# A minibinder against a Streptomyces DUF6193 protein

The target was a DUF6193 family natural product biosynthesis protein from an unclassified Streptomyces. Its binding site combined a hydrophobic stretch near the amino terminus, several arginines and exposed backbone around the end of a strand.

Target sequence: MAVVAPFLRIWELAEARERGETEAVAVRWRRLREAAARMPDTALHDLVEAAFRQERLRALSPGRSTCRLTFSRRAAPPVRDDLPGAMPVGNGRYRVRFADGRLQELDGAAQAVAVILAALPGDAVPRT

Starting binder, a helical protein of 76 residues: SFREAKELQKESYKETKKGNFGKANRLREEIIEIMADILGMSEKEMEELRIKEYFSKEEFADELIYDVEKEFGLND

Computed backbone of the complex, before any changes:
Amino acid sequence: MAVVAPFLRIWELAEARERGETEAVAVRWRRLREAAARMPDTALHDLVEAAFRQERLRALSPGRSTCRLTFSRRAAPPVRDDLPGAMPVGNGRYRVRFADGRLQELDGAAQAVAVILAALPGDAVPRT
Amino acid sequence: SFREAKELQKESYKETKKGNFGKANRLREEIIEIMADILGMSEKEMEELRIKEYFSKEEFADELIYDVEKEFGLND
Repeated sequence: MAVVAPFLRIWELAEARERGETEAVAVRWRRLREAAARMPDTALHDLVEAAFRQERLRALSPGRSTCRLTFSRRAAPPVRDDLPGAMPVGNGRYRVRFADGRLQELDGAAQAVAVILAALPGDAVPRT
Repeated sequence: SFREAKELQKESYKETKKGNFGKANRLREEIIEIMADILGMSEKEMEELRIKEYFSKEEFADELIYDVEKEFGLND
């Protein structure tokens, strides 16, 4: 049976999905941006905010796994590893991981996001 | 205890900064176990919730701590 923890808002994504994928994606972005803002190290927060400024990336579902900012086409399982993402590696630098597993280090969150954008497949739909 | 979960969270951030991702993830698993006990949930119920809400273990550990801390409104 579904666990009921009436004090928690942790069911927020399942409820948003009932209203549509756009709302589910918005929940994922809000969760990630707020969680990153709470972290003592600002490096991930800088990356998340740089990504959030890009309309094409806002249309994708973001996630955080193994310190990486990840993207998926849907805010739901299964997890797929077919879109580029990035992680902070210290001293203002970021490592982009491509869908084929190739790695590239970049200086600054904006540069990492630019590389992610350039590597998005054509079927990852941009929004204006 | 909740205090123990918060200490493990601090440690997980430190290990992450060092690049010790396996150790950080084991700390997160321990956090999830502690929070399950506090919430009266089984390991299976916690895993089902994590998957249904599309959390990584990293996300889940942090969100559990935040939700409980916010709901009970206490940092003492």

All structures and binding effects described here were computed, and none were measured.

In the starting model, binder Leu39, Leu49 and Leu64 covered target Leu8, Ile10 and Trp11. Acidic binder residues paired with target Arg28, Arg31, Arg38 and Arg64. Each step made changes to the working design, the best binder up to that point, and was judged against it.

Step 1. With Tyr13 to Trp, Leu49 to Ala and Glu63 to Pro, the predicted interaction lost much of its strength. No reliable pose emerged. Alanine probably could not replace leucine against target Ile10 and Trp11, while proline removed the charge paired with target Arg38 and may have distorted the binder's fourth helix.

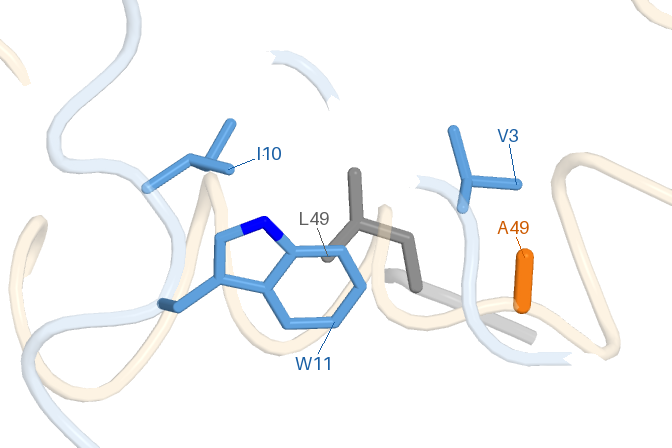
Leu49 to Ala, overlaid on the earlier pose, with the old side chain gray, the new one orange and target Val3, Ile10 and Trp11 blue. Only one of the repeated predictions is pictured each time, with dashes for its possible hydrogen bonds; the text counts only contacts that most of the models share.

Step 2. Relative to the working design, Asp62 to Lys and Glu63 to Met made the predicted interaction far weaker. The two acids had formed salt bridges with target Arg64 and Arg38. The variant could not be placed with confidence, plausibly because a positive and a neutral side chain suited those arginines poorly.

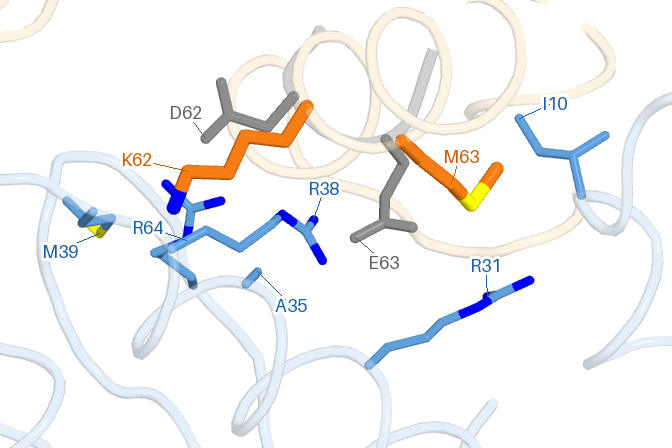
Asp62 to Lys and Glu63 to Met, overlaid on the earlier pose near target Arg31, Arg38 and Arg64.

Step 3. Tyr13 to Gln, Glu59 to Leu and Glu71 to Lys greatly destabilized the modelled complex. Binder Tyr13 had rested against target Met39 and Pro40, and binder Glu59 had engaged target Arg28 and the backbone of Arg64. The new arrangement was uncertain, but a leucine side chain could supply neither polar interaction.

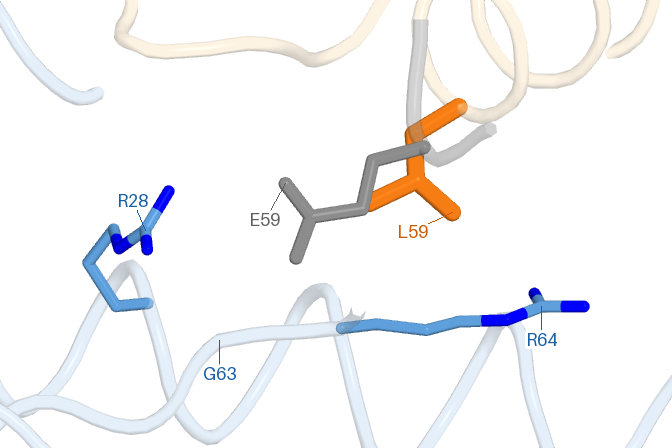
Glu59 to Leu, with target Arg28, Gly63 and Arg64.

Step 4. The variant carrying Tyr54 to Glu, Glu58 to Phe and Glu59 to Tyr was predicted to bind about as well as the working design, and was not adopted. In a shifted pose, the new Glu54 paired with target Arg17 and Arg28, and the new Tyr59 hydrogen-bonded to target Arg64 and the Thr66 backbone. These gains may have offset the contacts lost at binder positions 13, 16 and 58.

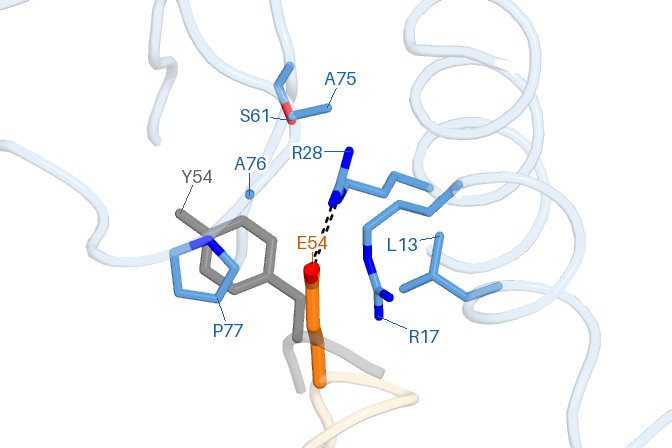
Tyr54 to Glu, with target Leu13, Arg17 and Arg28.

Step 5. Calculations indicated that Glu53 to Tyr, Phe55 to Val and Glu58 to Pro strongly disfavored complex formation. Each glutamate had combined a salt bridge with hydrogen bonds to the target backbone, the first at Leu13 and Ala14, the second at Thr66 and Cys67. Losing both anchors may explain why no dependable pose was found.

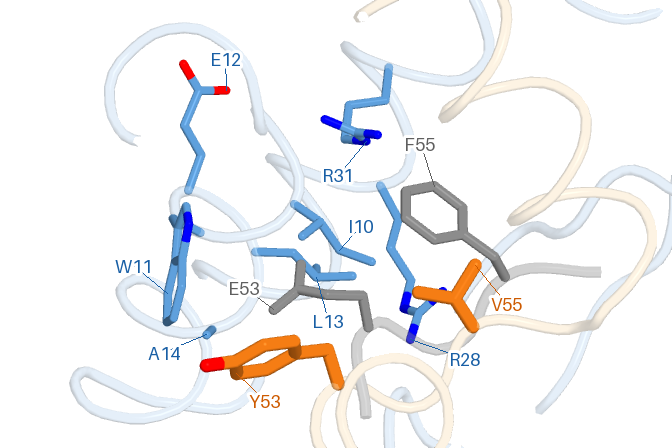
Glu53 to Tyr and Phe55 to Val, with target Ile10, Leu13, Ala14 and Arg31.

Step 6. Thr16 to Ile, Phe55 to Val and Glu63 to Asp made predicted binding stronger, and all three entered the working design. The binder shifted, so that its Val55 met target Val79, whereas phenylalanine had lain against target Ile10 and Arg31. Its Asp63 paired with target Arg31 as well as Arg38, its Ile16 kept the contact with target Cys67, and its Met41 reached target Trp11. The benefit may have come from this reseating as a whole.

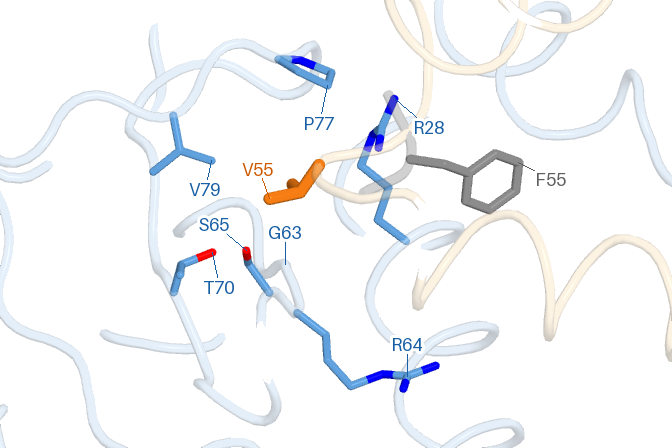
Phe55 to Val, with target Gly63, Arg64 and Val79.

Step 7. With Glu53 to Asp and Asp62 to Asn, the computed interaction fell far below that of the working design. No convincing pose remained. The shorter acid may have failed to reach target Arg17 and Arg28, the glutamate's partners since the shift, and asparagine lacked the charge that had paired with target Arg64.

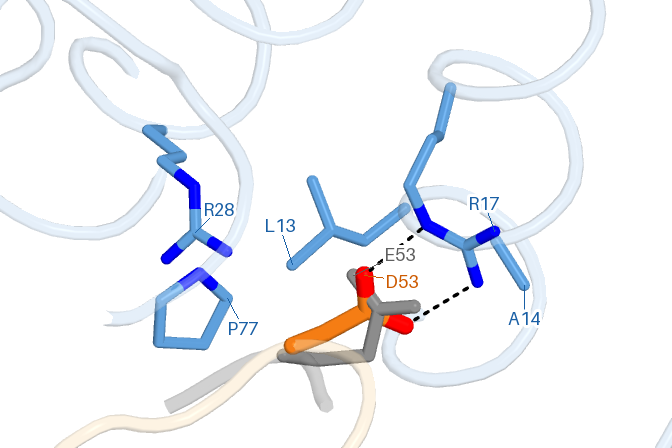
Glu53 to Asp, with target Leu13, Ala14, Arg17 and Arg28.

Step 8. Relative to the working design, Phe21 to Asn and Asp67 to Val made the predicted interaction weaker. Asparagine only grazed target Thr66, where the ring had packed. Valine gave up a salt bridge to target Arg31 and contact with target Arg9 and Ile10. Either loss could have contributed.

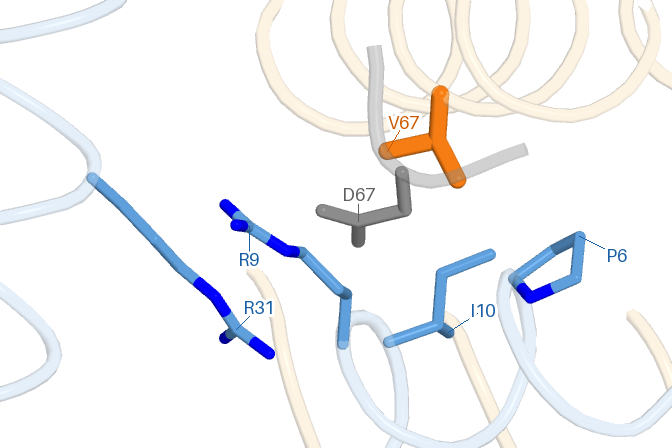
Asp67 to Val, with target Pro6, Arg9, Ile10 and Arg31.

Step 9. Val55 to Phe, Leu64 to Ile and Phe72 to Leu severely destabilized the modelled complex, leaving its geometry unresolved. The restored ring may have been too bulky for the place valine had taken beside target Val79. The other two residues had hardly met the target, so any effect of theirs may have involved the binder's own packing.

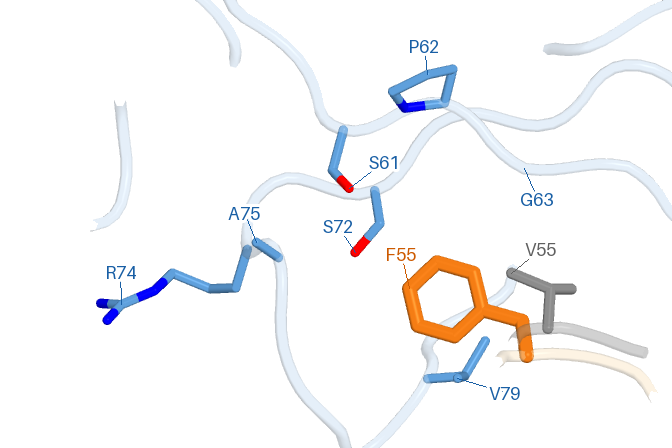
Val55 to Phe, with target Pro62, Gly63 and Val79.

Step 10. The variant with Leu39 to Gln, Glu59 to Asp and Phe72 to Leu was predicted to be a much weaker binder. It had no trustworthy pose. Polar glutamine was probably a poor substitute for leucine against target Ile10, and aspartate may have been too short to keep the hydrogen bond to the backbone of target Arg64.

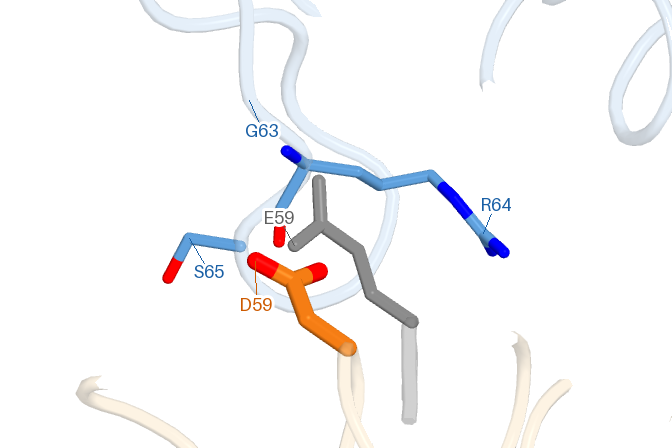
Glu59 to Asp, with target Gly63, Arg64 and Ser65.

Step 11. Calculations indicated that Tyr13 to His, Leu39 to Phe and Phe72 to Trp disfavored complex formation. The new Phe39 spread beyond target Ile10 onto Pro6 and Phe7. However, the new His13 lost hold of target Met39 and Pro40, and binder Phe21 left target Thr66, apparently outweighing the added hydrophobic contact.

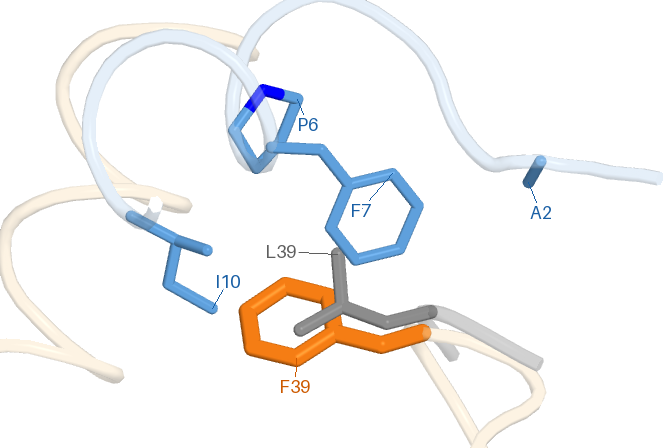
Leu39 to Phe, with target Pro6, Phe7 and Ile10.

Step 12. Leu49 to Tyr, Ile51 to Pro and Phe72 to Trp made predicted binding much weaker. The binder's placement became uncertain. Tyrosine may have fitted poorly where leucine had met target Trp11, and proline may have disrupted the binder's third helix, which also carried its Glu53.

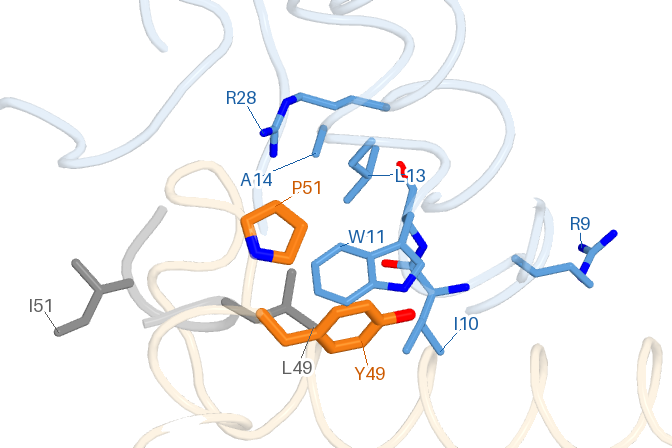
Leu49 to Tyr and Ile51 to Pro, overlaid on the earlier pose near target Ile10, Trp11 and Leu13.

Step 13. With Glu53 to Thr, Glu59 to Pro and Phe72 to Glu, the predicted interaction lost a great deal of strength. The changes removed the acid paired with target Arg17 and Arg28 and the one bonded to the backbone of target Arg64. These losses were likely causes, though no clear pose was available to support that reading.

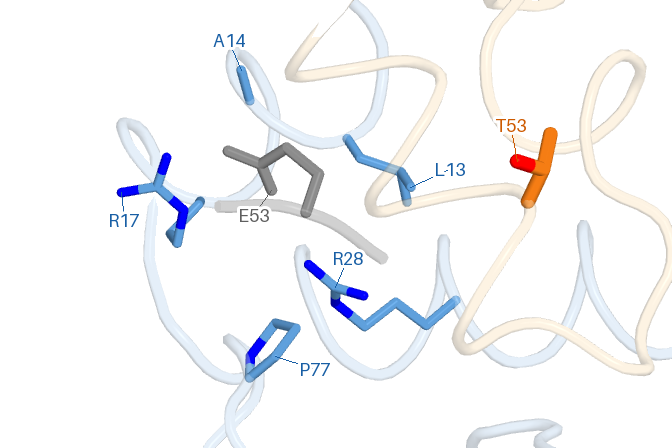
Glu53 to Thr, overlaid on the earlier pose near target Leu13, Arg17 and Arg28.

Step 14. Changing binder Arg28 to Tyr and Tyr66 to His made the predicted interaction stronger, and both changes joined the working design. Histidine lay against target Arg38 as tyrosine had, binder position 28 made no lasting target contact before or after, and binder Glu53 lost its salt bridge to target Arg28. The contacts did not explain the gain.

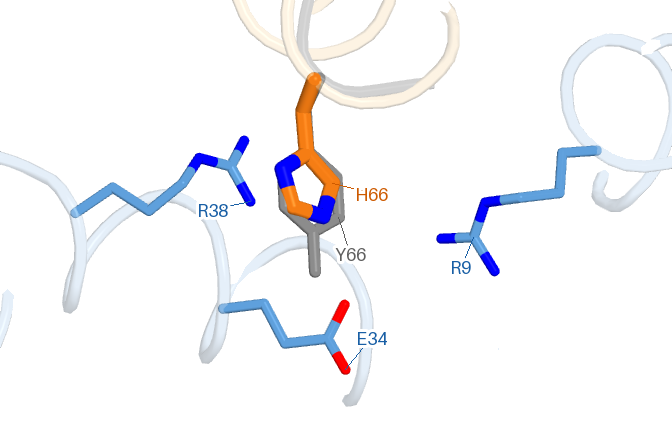
Tyr66 to His, with target Arg9, Glu34 and Arg38.

Step 15. Tyr13 to His, Ile51 to Lys and Glu53 to Tyr destabilized the modelled complex. The new Tyr53 lay across target Ile10, Leu13, Ala14 and Arg17 but could not keep the salt bridge to that arginine. Binder His13 only brushed target Met39 and Pro40, and binder Asp63 lost its pairing with target Arg38. Broader packing seemed insufficient compensation.

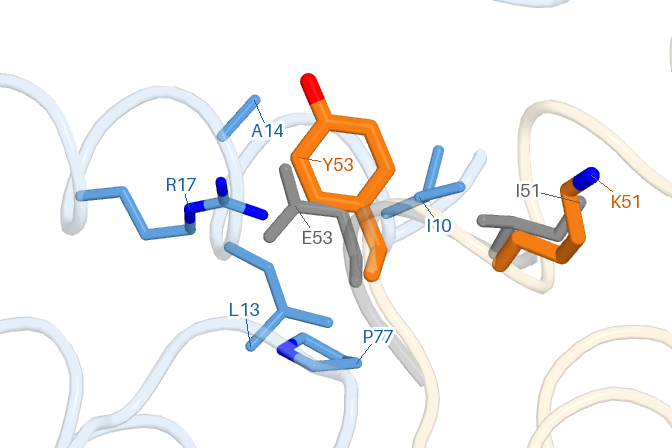
Glu53 to Tyr and Ile51 to Lys, with target Ile10, Leu13, Arg17 and Pro77.

Step 16. The variant with Ile16 to Phe, Tyr54 to Ser and Glu71 to Arg was predicted to be a far weaker binder. Its pose could not be established. Serine removed the ring that had rested on target Leu13, and the new arginine may have been repelled by nearby target Arg9.

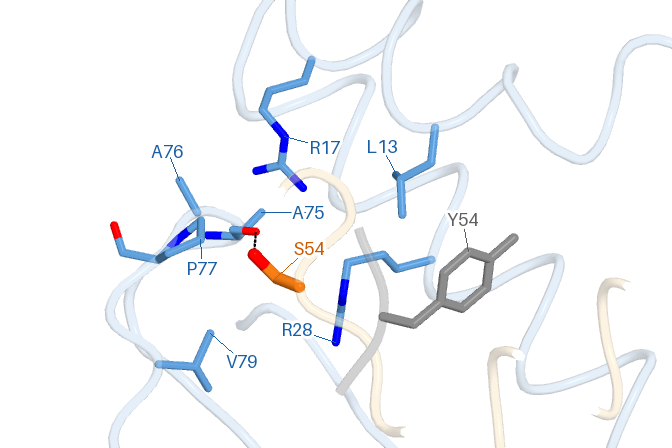
Tyr54 to Ser, with target Leu13, Arg17 and Arg28.

Step 17. Calculations indicated that Tyr13 to His, Leu39 to Val and Glu53 to Tyr strongly disfavored complex formation. Binder Tyr53 again traded the salt bridge to target Arg17 for packing. Binder His13 made no stable target contact, and binder Met41 left target Trp11. The resemblance to step 15 cast suspicion on the two shared changes without separating them.

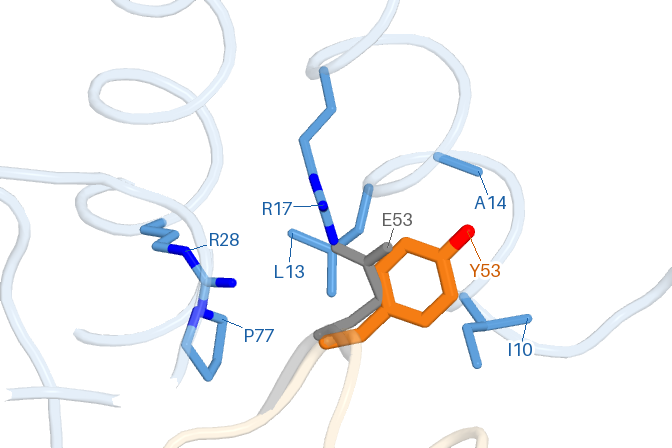
Glu53 to Tyr, with target Ile10, Leu13, Ala14 and Arg17.

Step 18. Ile51 to Leu, Lys52 to Arg and Asp67 to Glu made predicted binding stronger, and all three were kept. The longer acid exchanged a salt bridge to target Arg31 for one to target Arg9, hydrogen-bonded to that residue's backbone and reached target Leu8. The new Arg52 settled against target Ala14, while the new Leu51, like isoleucine, only skimmed target Pro77. A closer fit around the target's amino-terminal stretch was a plausible explanation.

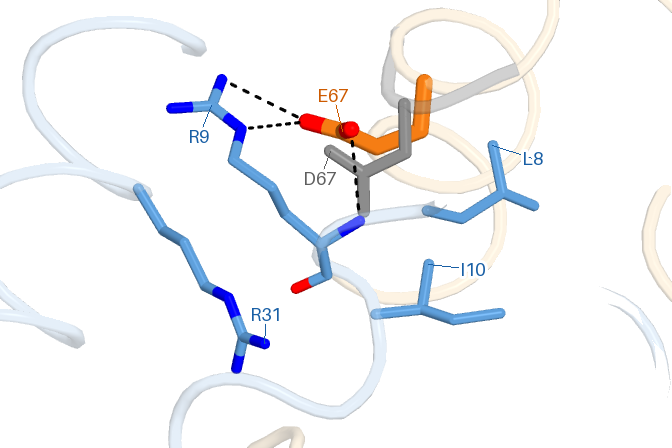
Asp67 to Glu, with target Leu8, Arg9, Ile10 and Arg31.

The design from step 18 was the best overall, with a confidently modelled interface and far better predicted binding than the start. It carried Thr16 to Ile, Arg28 to Tyr, Ile51 to Leu, Lys52 to Arg, Phe55 to Val, Glu63 to Asp, Tyr66 to His and Asp67 to Glu.

Final sequence: SFREAKELQKESYKEIKKGNFGKANRLYEEIIEIMADILGMSEKEMEELRLREYVSKEEFADDLIHEVEKEFGLND

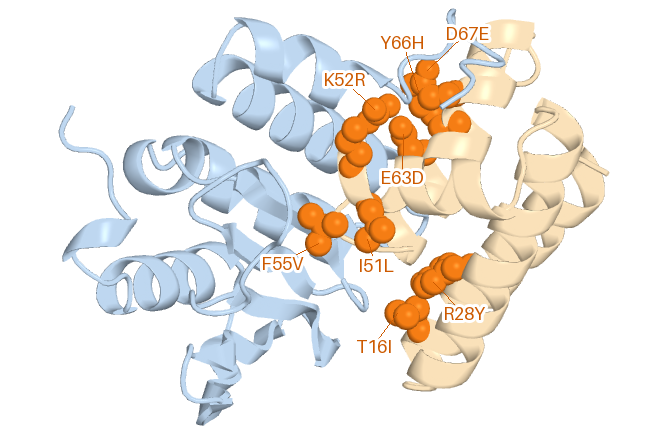
The final complex, with the target pale blue, the binder pale orange and side chains that differed from the start as orange spheres.

Because changes always came in groups, the preferences of single positions remained inferences. Chiefly, the predictions favored acids placed to reach the target's arginines and exposed backbone. In the final model, binder Glu53 paired with target Arg31 and bonded to the target backbone from Glu12 to Ala14, and every variant replacing it fared worse. Binder Asp62, Asp63 and Glu67 together engaged target Arg9, Arg31, Arg38 and Arg64. Binder Ser56, Glu58 and Glu59 held the backbone around target Arg64 to Cys67, although the two glutamates gave way to aromatic residues without clear cost in one combination. Length seemed to matter alongside charge, with glutamate favored at binder positions 53 and 67 and aspartate at 63.

Around these polar contacts, the predictions favored binder Leu39, Met41, Leu49 and Leu64 over target Leu8, Ile10 and Trp11. They also favored the rings of binder Tyr13 against target Met39 and Pro40 and of binder Phe21 against target Thr66, with a compact valine at binder position 55. They argued against proline in the binder's helices, against removing the charge at its positions 53, 62, 63 or 67, and against replacing its Phe72, despite that residue's scant contact with the target.